Scientist: A phenylalanine sits near the end of a helix in our target, the transposase IS116/IS110/IS902 C-terminal domain-containing protein from Lactobacillaceae. A 63-residue minibinder with three helices is modelled against that surface.

The target sequence: MESYNKEIAYIQSKLIKTAVGLDDFKVISSIPGAGQLNSALLLGFTGDIARFDNYKQLNAFLGLDLNRYQSGKYIKGDTINRRGSSQGRAVETDMIRSMLRNQGKIQNHLIDYYYKLKKPPFNKHDKVALIACANHLNRTIINLVHTHQLYNYSKAIH

The starting binder: MTEKAKELQEEKKYYYNLLEKVGKELGITAEEVIKGPVTSEEVYEYKKKFFNYIIEFFEEMRK

Computed backbone of the complex, before any changes:
Amino acid sequence: MESYNKEIAYIQSKLIKTAVGLDDFKVISSIPGAGQLNSALLLGFTGDIARFDNYKQLNAFLGLDLNRYQSGKYIKGDTINRRGSSQGRAVETDMIRSMLRNQGKIQNHLIDYYYKLKKPPFNKHDKVALIACANHLNRTIINLVHTHQLYNYSKAIH
Amino acid sequence: MTEKAKELQEEKKYYYNLLEKVGKELGITAEEVIKGPVTSEEVYEYKKKFFNYIIEFFEEMRK
Repeated sequence: MESYNKEIAYIQSKLIKTAVGLDDFKVISSIPGAGQLNSALLLGFTGDIARFDNYKQLNAFLGLDLNRYQSGKYIKGDTINRRGSSQGRAVETDMIRSMLRNQGKIQNHLIDYYYKLKKPPFNKHDKVALIACANHLNRTIINLVHTHQLYNYSKAIH
Repeated sequence: MTEKAKELQEEKKYYYNLLEKVGKELGITAEEVIKGPVTSEEVYEYKKKFFNYIIEFFEEMRK
């Protein structure tokens, strides 16, 4: 098992190396706390991000439909859980968690938004806040990709 | 996007389905299958195949 893990780690480093040449990877990874591996994996799951006309299409592709989730119609093991890329959704929630773990060293508008949702008057449960942040992350990614910009905190909070 | 990249995009659906199937059979999440340690030869083979597929897809996107 140890040699298999070493081989996978090597392949993952090659994945990152290959991703570095892609504009979408540069955009995603420019967001503080996103991380190189997760940014490459997300891009691998979404494909060319420019093909999405707006952030709602990317949300639907990843199965991040807040209306059904917040309405309480979530059904465990149902087709709703399989409408989008569960792998891409898992990567994005891990990105948000990584940003939160590093909040003492980095700053971004997604960390700000998470705490807004956790505090009065919203008081959202953790998973609801994480999904909302993933939705906001997609809005950020789509905007940056379409405008050919890297992340800028000052622009993101206004 | 090249015609090859479009073909790889369609193959991506197949690999995503395999990853979800492997995760369900192992009782672990898709994230754990992708990012967790290799716990079996089956997990190793799926990770290897999937990551190499993404590398090939990225190589096509760079064209």

How do we judge substitutions?

Colleague: Structures and outcomes alike are computed, so each change in binding reflects a prediction of the interface, with nothing measured. That phenylalanine is target F45. Substitutions are always in the binder, and each design is compared with the reference, the best so far.

Scientist: What do Y16H and E20N do in the first helix?

Colleague: The design is about as likely to bind as the start, by the model. Histidine loses the tyrosine's hydrogen bonds to the backbone of target G44 and F45, but still touches F45 and gains a backbone hydrogen bond with Q87. Asparagine preserves the bond to target S86.

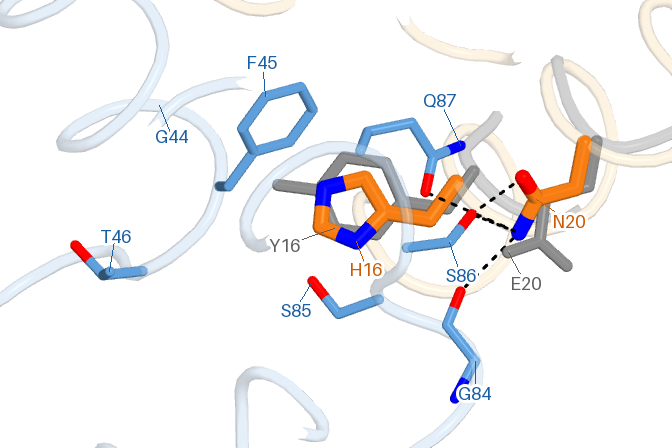
Y16H and E20N near target G44, F45, S86 and Q87, with old side chains gray, new ones orange and target residues blue. Throughout, dashed lines are the polar contacts of just the one model drawn; the description keeps to bonds found in a majority of the models.

Scientist: And V38Q in the loop, with K47V in the third helix?

Colleague: Binding is predicted to be far less likely. V38 nestles against target Y4, N5 and I8, and K47 also meets I8. The variant cannot be placed reliably, so its contacts are unknown. Polar glutamine may suit that patch poorly, but either substitution could be responsible.

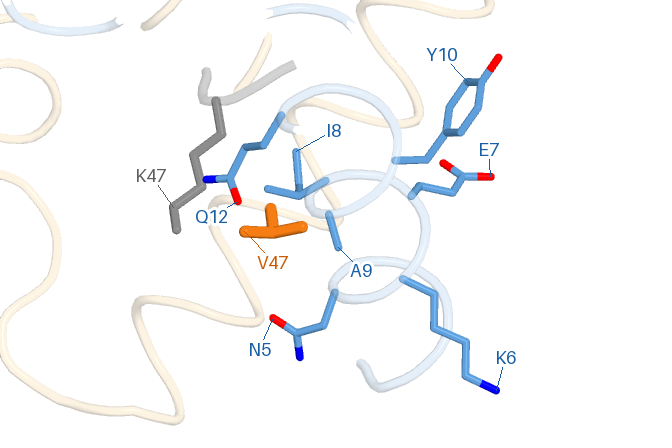
K47V near target N5, E7 and I8, with the variant laid onto the reference's pose.

Scientist: How about A30K in the second helix and F50E in the third?

Colleague: The model makes this design much less likely to bind, with no dependable placement. In the reference, A30 touches target Q87 and F50 rests on target F45. Burying new charges there is probably costly.

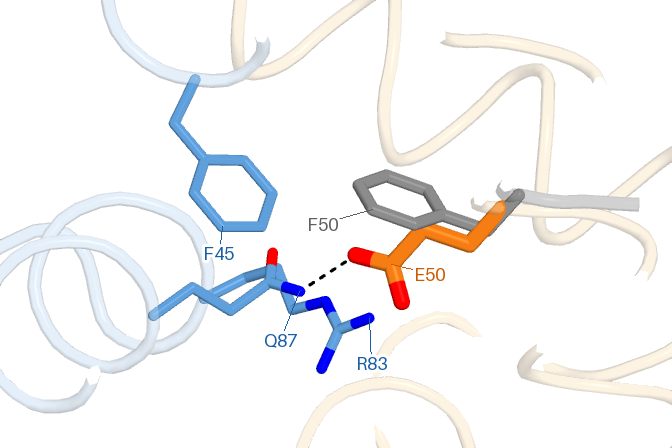
F50E beside target F45, R83 and Q87.

Scientist: What about K35Y in the second helix, with K47L?

Colleague: Predicted binding hardly moves. Tyrosine keeps the hydrogen bond to target N38 and replaces the salt bridge to D94 with packing. Leucine meets target I8 as lysine does, suggesting that this contact needs no charge.

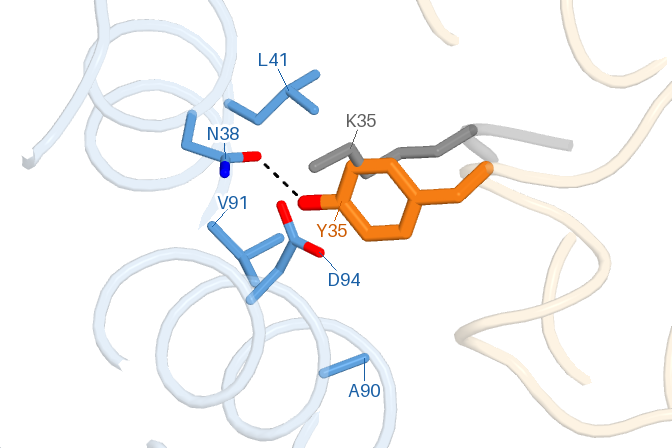
K35Y among target N38, L41 and D94.

Scientist: And A30I with R62L, near the binder's end?

Colleague: This design is far more likely to bind, by the model, and becomes the reference. R62 touches target L22, while leucine reaches both G21 and L22, plausibly a better nonpolar match. I30 loses alanine's contact with target Q87 and finds no lasting partner. Elsewhere, binder Q9 gains hydrogen bonds to the backbone of target G44 and F45, while binder K12 loses its bond to F45. Neither substitution can take the credit alone.

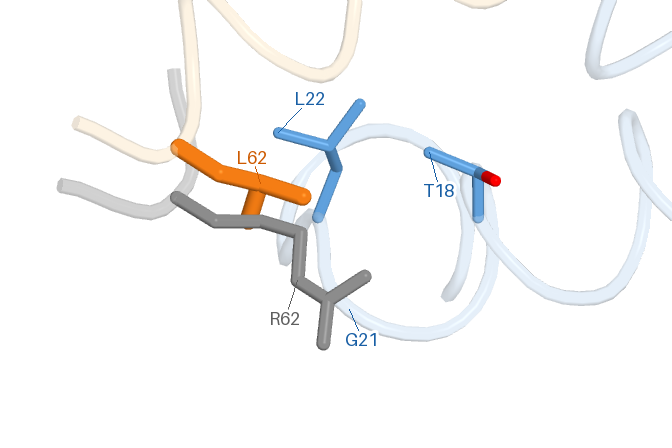
R62L beside target T18, G21 and L22.

Scientist: From there, what do Y16L and I54M give?

Colleague: The computed chance of binding stays level. Leucine retains tyrosine's packing against target F45 and Q87. In the third helix, methionine extends beyond target L15 to L41 and G44, but contacts come and go elsewhere, and the extra reach brings no net benefit.

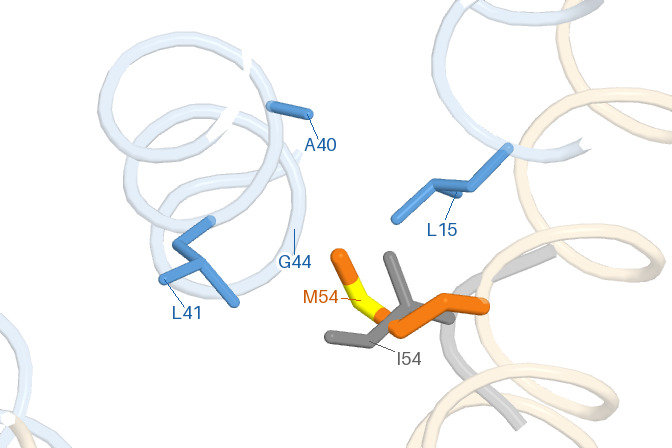
I54M near target L15, L41 and G44.

Scientist: What happens with K12I in the first helix and E31F in the second?

Colleague: Binding becomes more likely in the model, and both are carried forward. Isoleucine keeps lysine's contact with target F45, though not G44. E31 lies against target D94, acid beside acid, whereas phenylalanine spreads across A90, V91 and D94. Removing repulsion while covering nonpolar surface could explain the gain, although I12 may contribute.

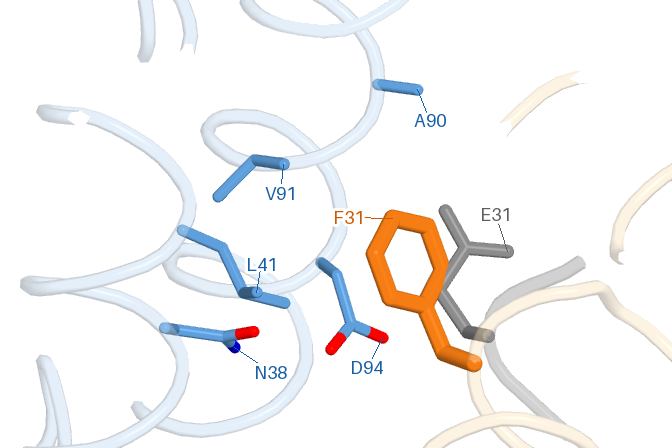
E31F beside target A90, V91 and D94.

Scientist: And K13Q with K48E?

Colleague: The design is no more or less likely to bind, by the model. Position 13, in the first helix, trades target Q87 for F45. Position 48, in the third, touches target I11 with either charge, presumably through its carbon stem.

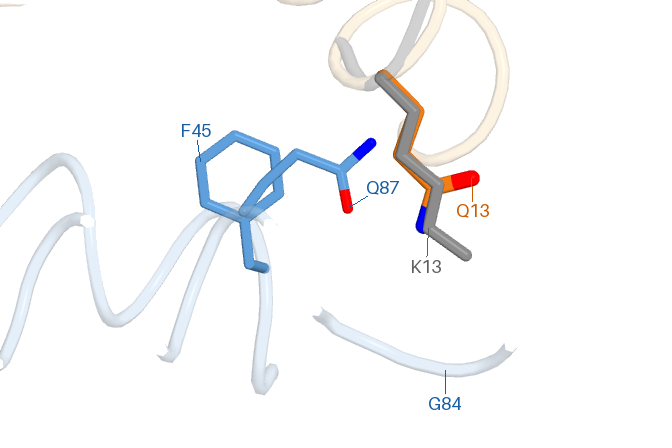
K13Q near target F45, G84 and Q87.

Scientist: How do I30V and F57Y fare?

Colleague: The prediction is essentially unchanged. Neither residue at 30 holds a target contact, and either ring at 57, in the third helix, lies over target G44 and G47. There seems to be room for the hydroxyl.

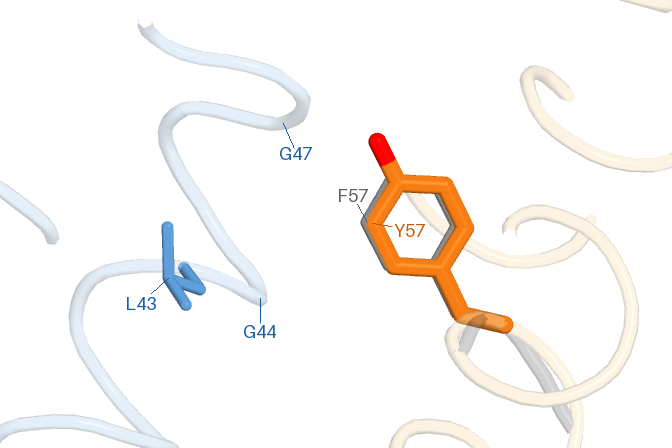
F57Y beside target L43, G44 and G47.

Scientist: What about F31H and F50L?

Colleague: That pair is less likely to bind, by the model. Of target A90, V91 and D94, histidine retains only V91. Leucine loses the hold F50 has on target L41 and F45. Both reduce nonpolar coverage, which new hydrogen bonds elsewhere apparently fail to offset.

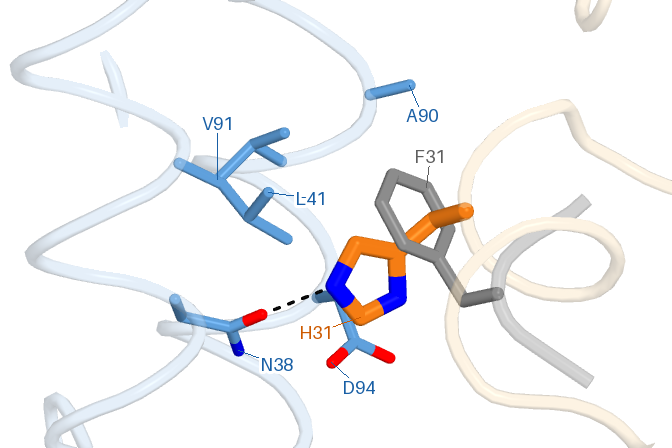
F31H near target A90, V91 and D94.

Scientist: And E41T with Y44F, early in the third helix?

Colleague: Modelled binding is about as likely as before. Threonine stays against target Y4 and adds a hydrogen bond to it. Phenylalanine loses the bond to target E7 but still covers Y4, E7 and I8, so the hydroxyl looks dispensable.

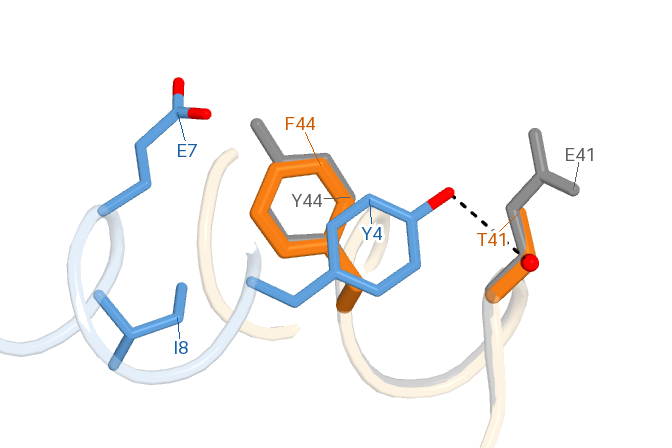
Y44F and E41T beside target Y4, E7 and I8.

Scientist: What comes of F50K and I54V?

Colleague: The predicted likelihood of binding falls sharply. F50's contacts with target L41 and F45 disappear, as does I54's with target L15, and neither replacement settles against the target. The binder shifts, and its Q9 loses both hydrogen bonds to the target backbone. Adding charge while trimming a neighbor probably undermines the hydrophobic center.

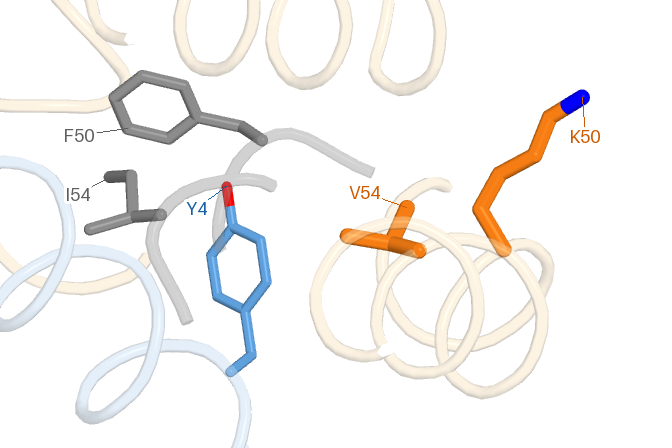
I54V and F50K with target Y4, the old binder laid onto the new pose.

Scientist: How about K47L with F58V?

Colleague: The model finds binding about equally likely. Leucine again keeps target I8. F58 touches target L15, T18, A19, L22, A40 and L43, while valine reaches only T18, A19 and L22. The contacts don't explain why that loss costs so little.

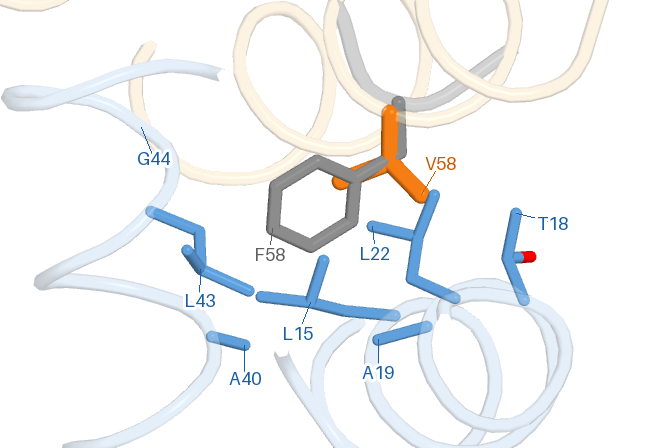
F58V among target L15, T18, A19, L22, A40 and L43.

Scientist: And F50M with its neighbor F51H?

Colleague: This design is predicted to be less likely to bind. Methionine only grazes target L41 and misses F45. F51 spans target I8, I11, Q12 and L15; histidine hydrogen-bonds to Q12 and keeps I11, but gives up I8 and L15. The new bond seems a poor exchange for the packing lost at both positions.

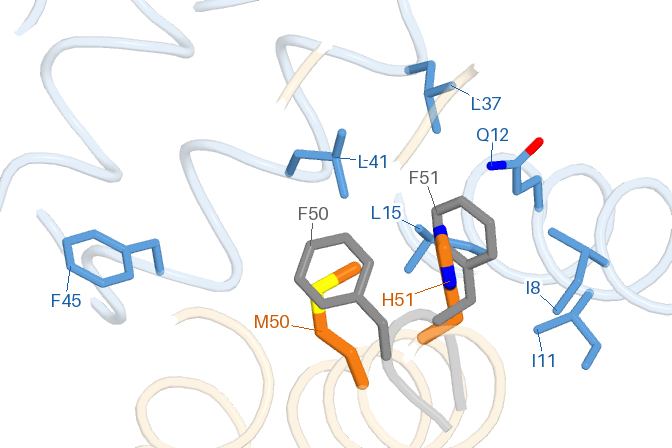
F51H and F50M near target I8, I11, Q12, L15, L41 and F45.

Scientist: What do F50S and F58L do?

Colleague: They make binding less likely, by the model. Serine loses target L41 and F45, and leucine retains only target A19 and L22. Since an even smaller valine is tolerated at 58, F50S is the likelier cause, though it isn't isolated.

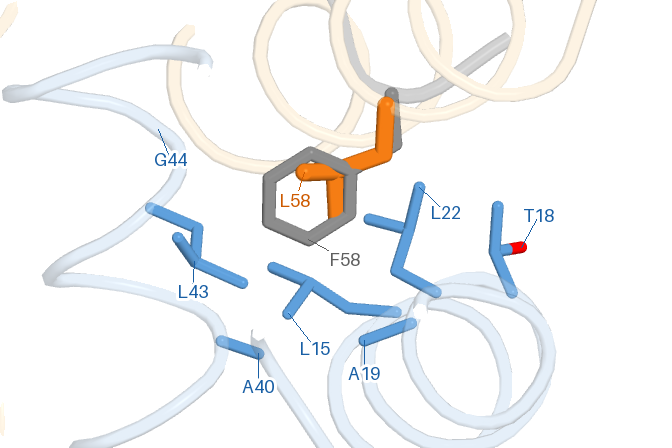
F58L among target L15, A19, L22 and L43.

Scientist: And Y16K with E59N, in the third helix?

Colleague: The computed chance of binding drops. Lysine still meets target F45 and Q87, and position 59 merely brushes target T18 either way, so these contacts offer little explanation. The cost may be indirect: binder Q9 loses its bond to target F45, I12 its packing there, and binder F31 its contact with target A90.

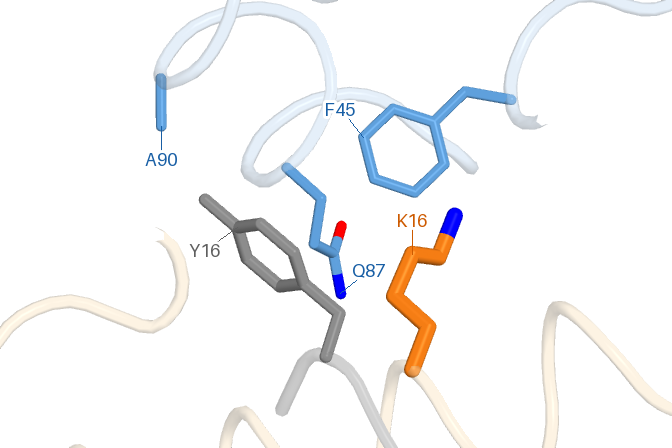
Y16K beside target F45, Q87 and A90.

Scientist: What about F51S and I54F?

Colleague: By the model, the design is far less likely to bind. Serine keeps none of the ring's contacts with target I8, I11, Q12 and L15. The binder sits differently altogether, with position 54 meeting target R97 instead of L15. A ring added at 54 apparently cannot replace one removed at 51.

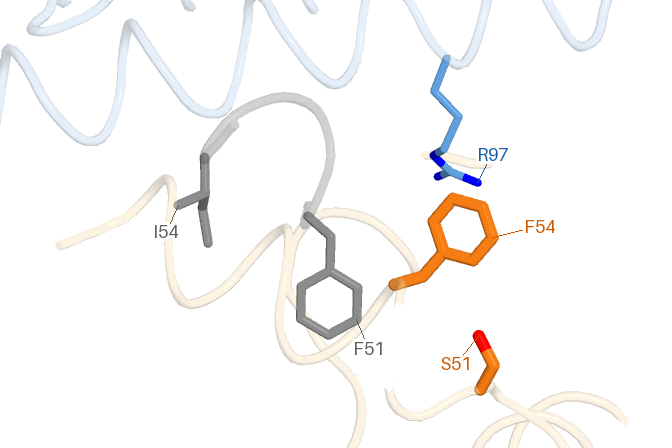
F51S and I54F with target R97, the old binder laid onto the new pose.

Scientist: How do Y44L and F51Y compare?

Colleague: They leave predicted binding much the same. Leucine keeps target Y4 and I8 but loses E7, which forms a salt bridge with binder K48. Tyrosine at 51 hydrogen-bonds to target Q12 as histidine does, yet preserves all the phenylalanine's packing, which may be why it is tolerated.

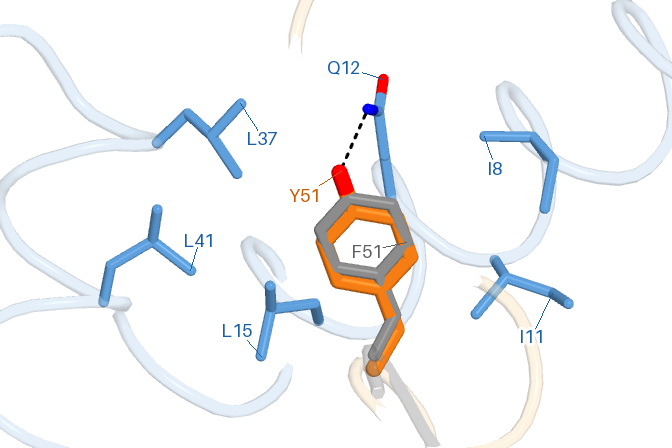
F51Y among target I8, I11, Q12 and L15.

Scientist: And K35R with I55V?

Colleague: The model sees no real difference in the likelihood of binding. Arginine keeps the salt bridge to target D94, while leaving L37 and approaching positively charged R101. Valine, in the third helix, covers target K14 and L15 as isoleucine does.

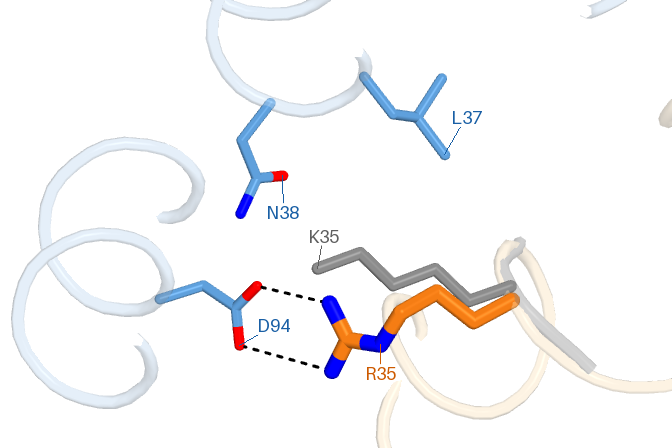
K35R near target L37, N38 and D94.

Scientist: Which design comes out best overall?

Colleague: The one carrying K12I, A30I, E31F and R62L, which is far more likely to bind than the start, by the model.

Its sequence: MTEKAKELQEEIKYYYNLLEKVGKELGITIFEVIKGPVTSEEVYEYKKKFFNYIIEFFEEMLK

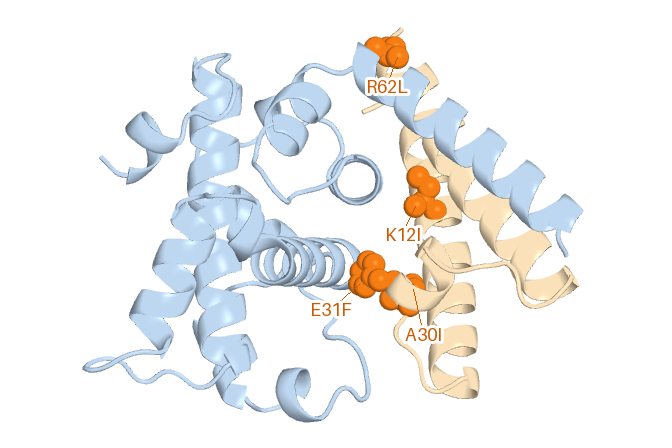
The final complex, with the target pale blue, the binder pale orange and side chains that differ from the start as orange spheres.

Scientist: So what does this target want from a binder?

Colleague: The predictions favor a broad hydrophobic face, though paired substitutions make each assignment an inference. At its center, they favor phenylalanine at binder position 50, against target L41 and F45, and phenylalanine or tyrosine at 51, across target I8, I11, Q12 and L15. Isoleucine or methionine serves at 54.

Around that center, they favor phenylalanine at 31 over target A90 and V91, paired with isoleucine at 12, and leucine at 62 beside target L22, paired with isoleucine at 30, where valine also serves. Binder Q9 supplies hydrogen bonds to the target backbone. Positions 35, 44, 48 and 58 appear more forgiving, and extra hydrogen bonds bring no evident gain.

The predictions argue against replacing F50, especially with a charged residue, and against smaller polar side chains at 51. More tentatively, they favor keeping valine at 38 and avoiding lysine at 16 or an acid facing target D94.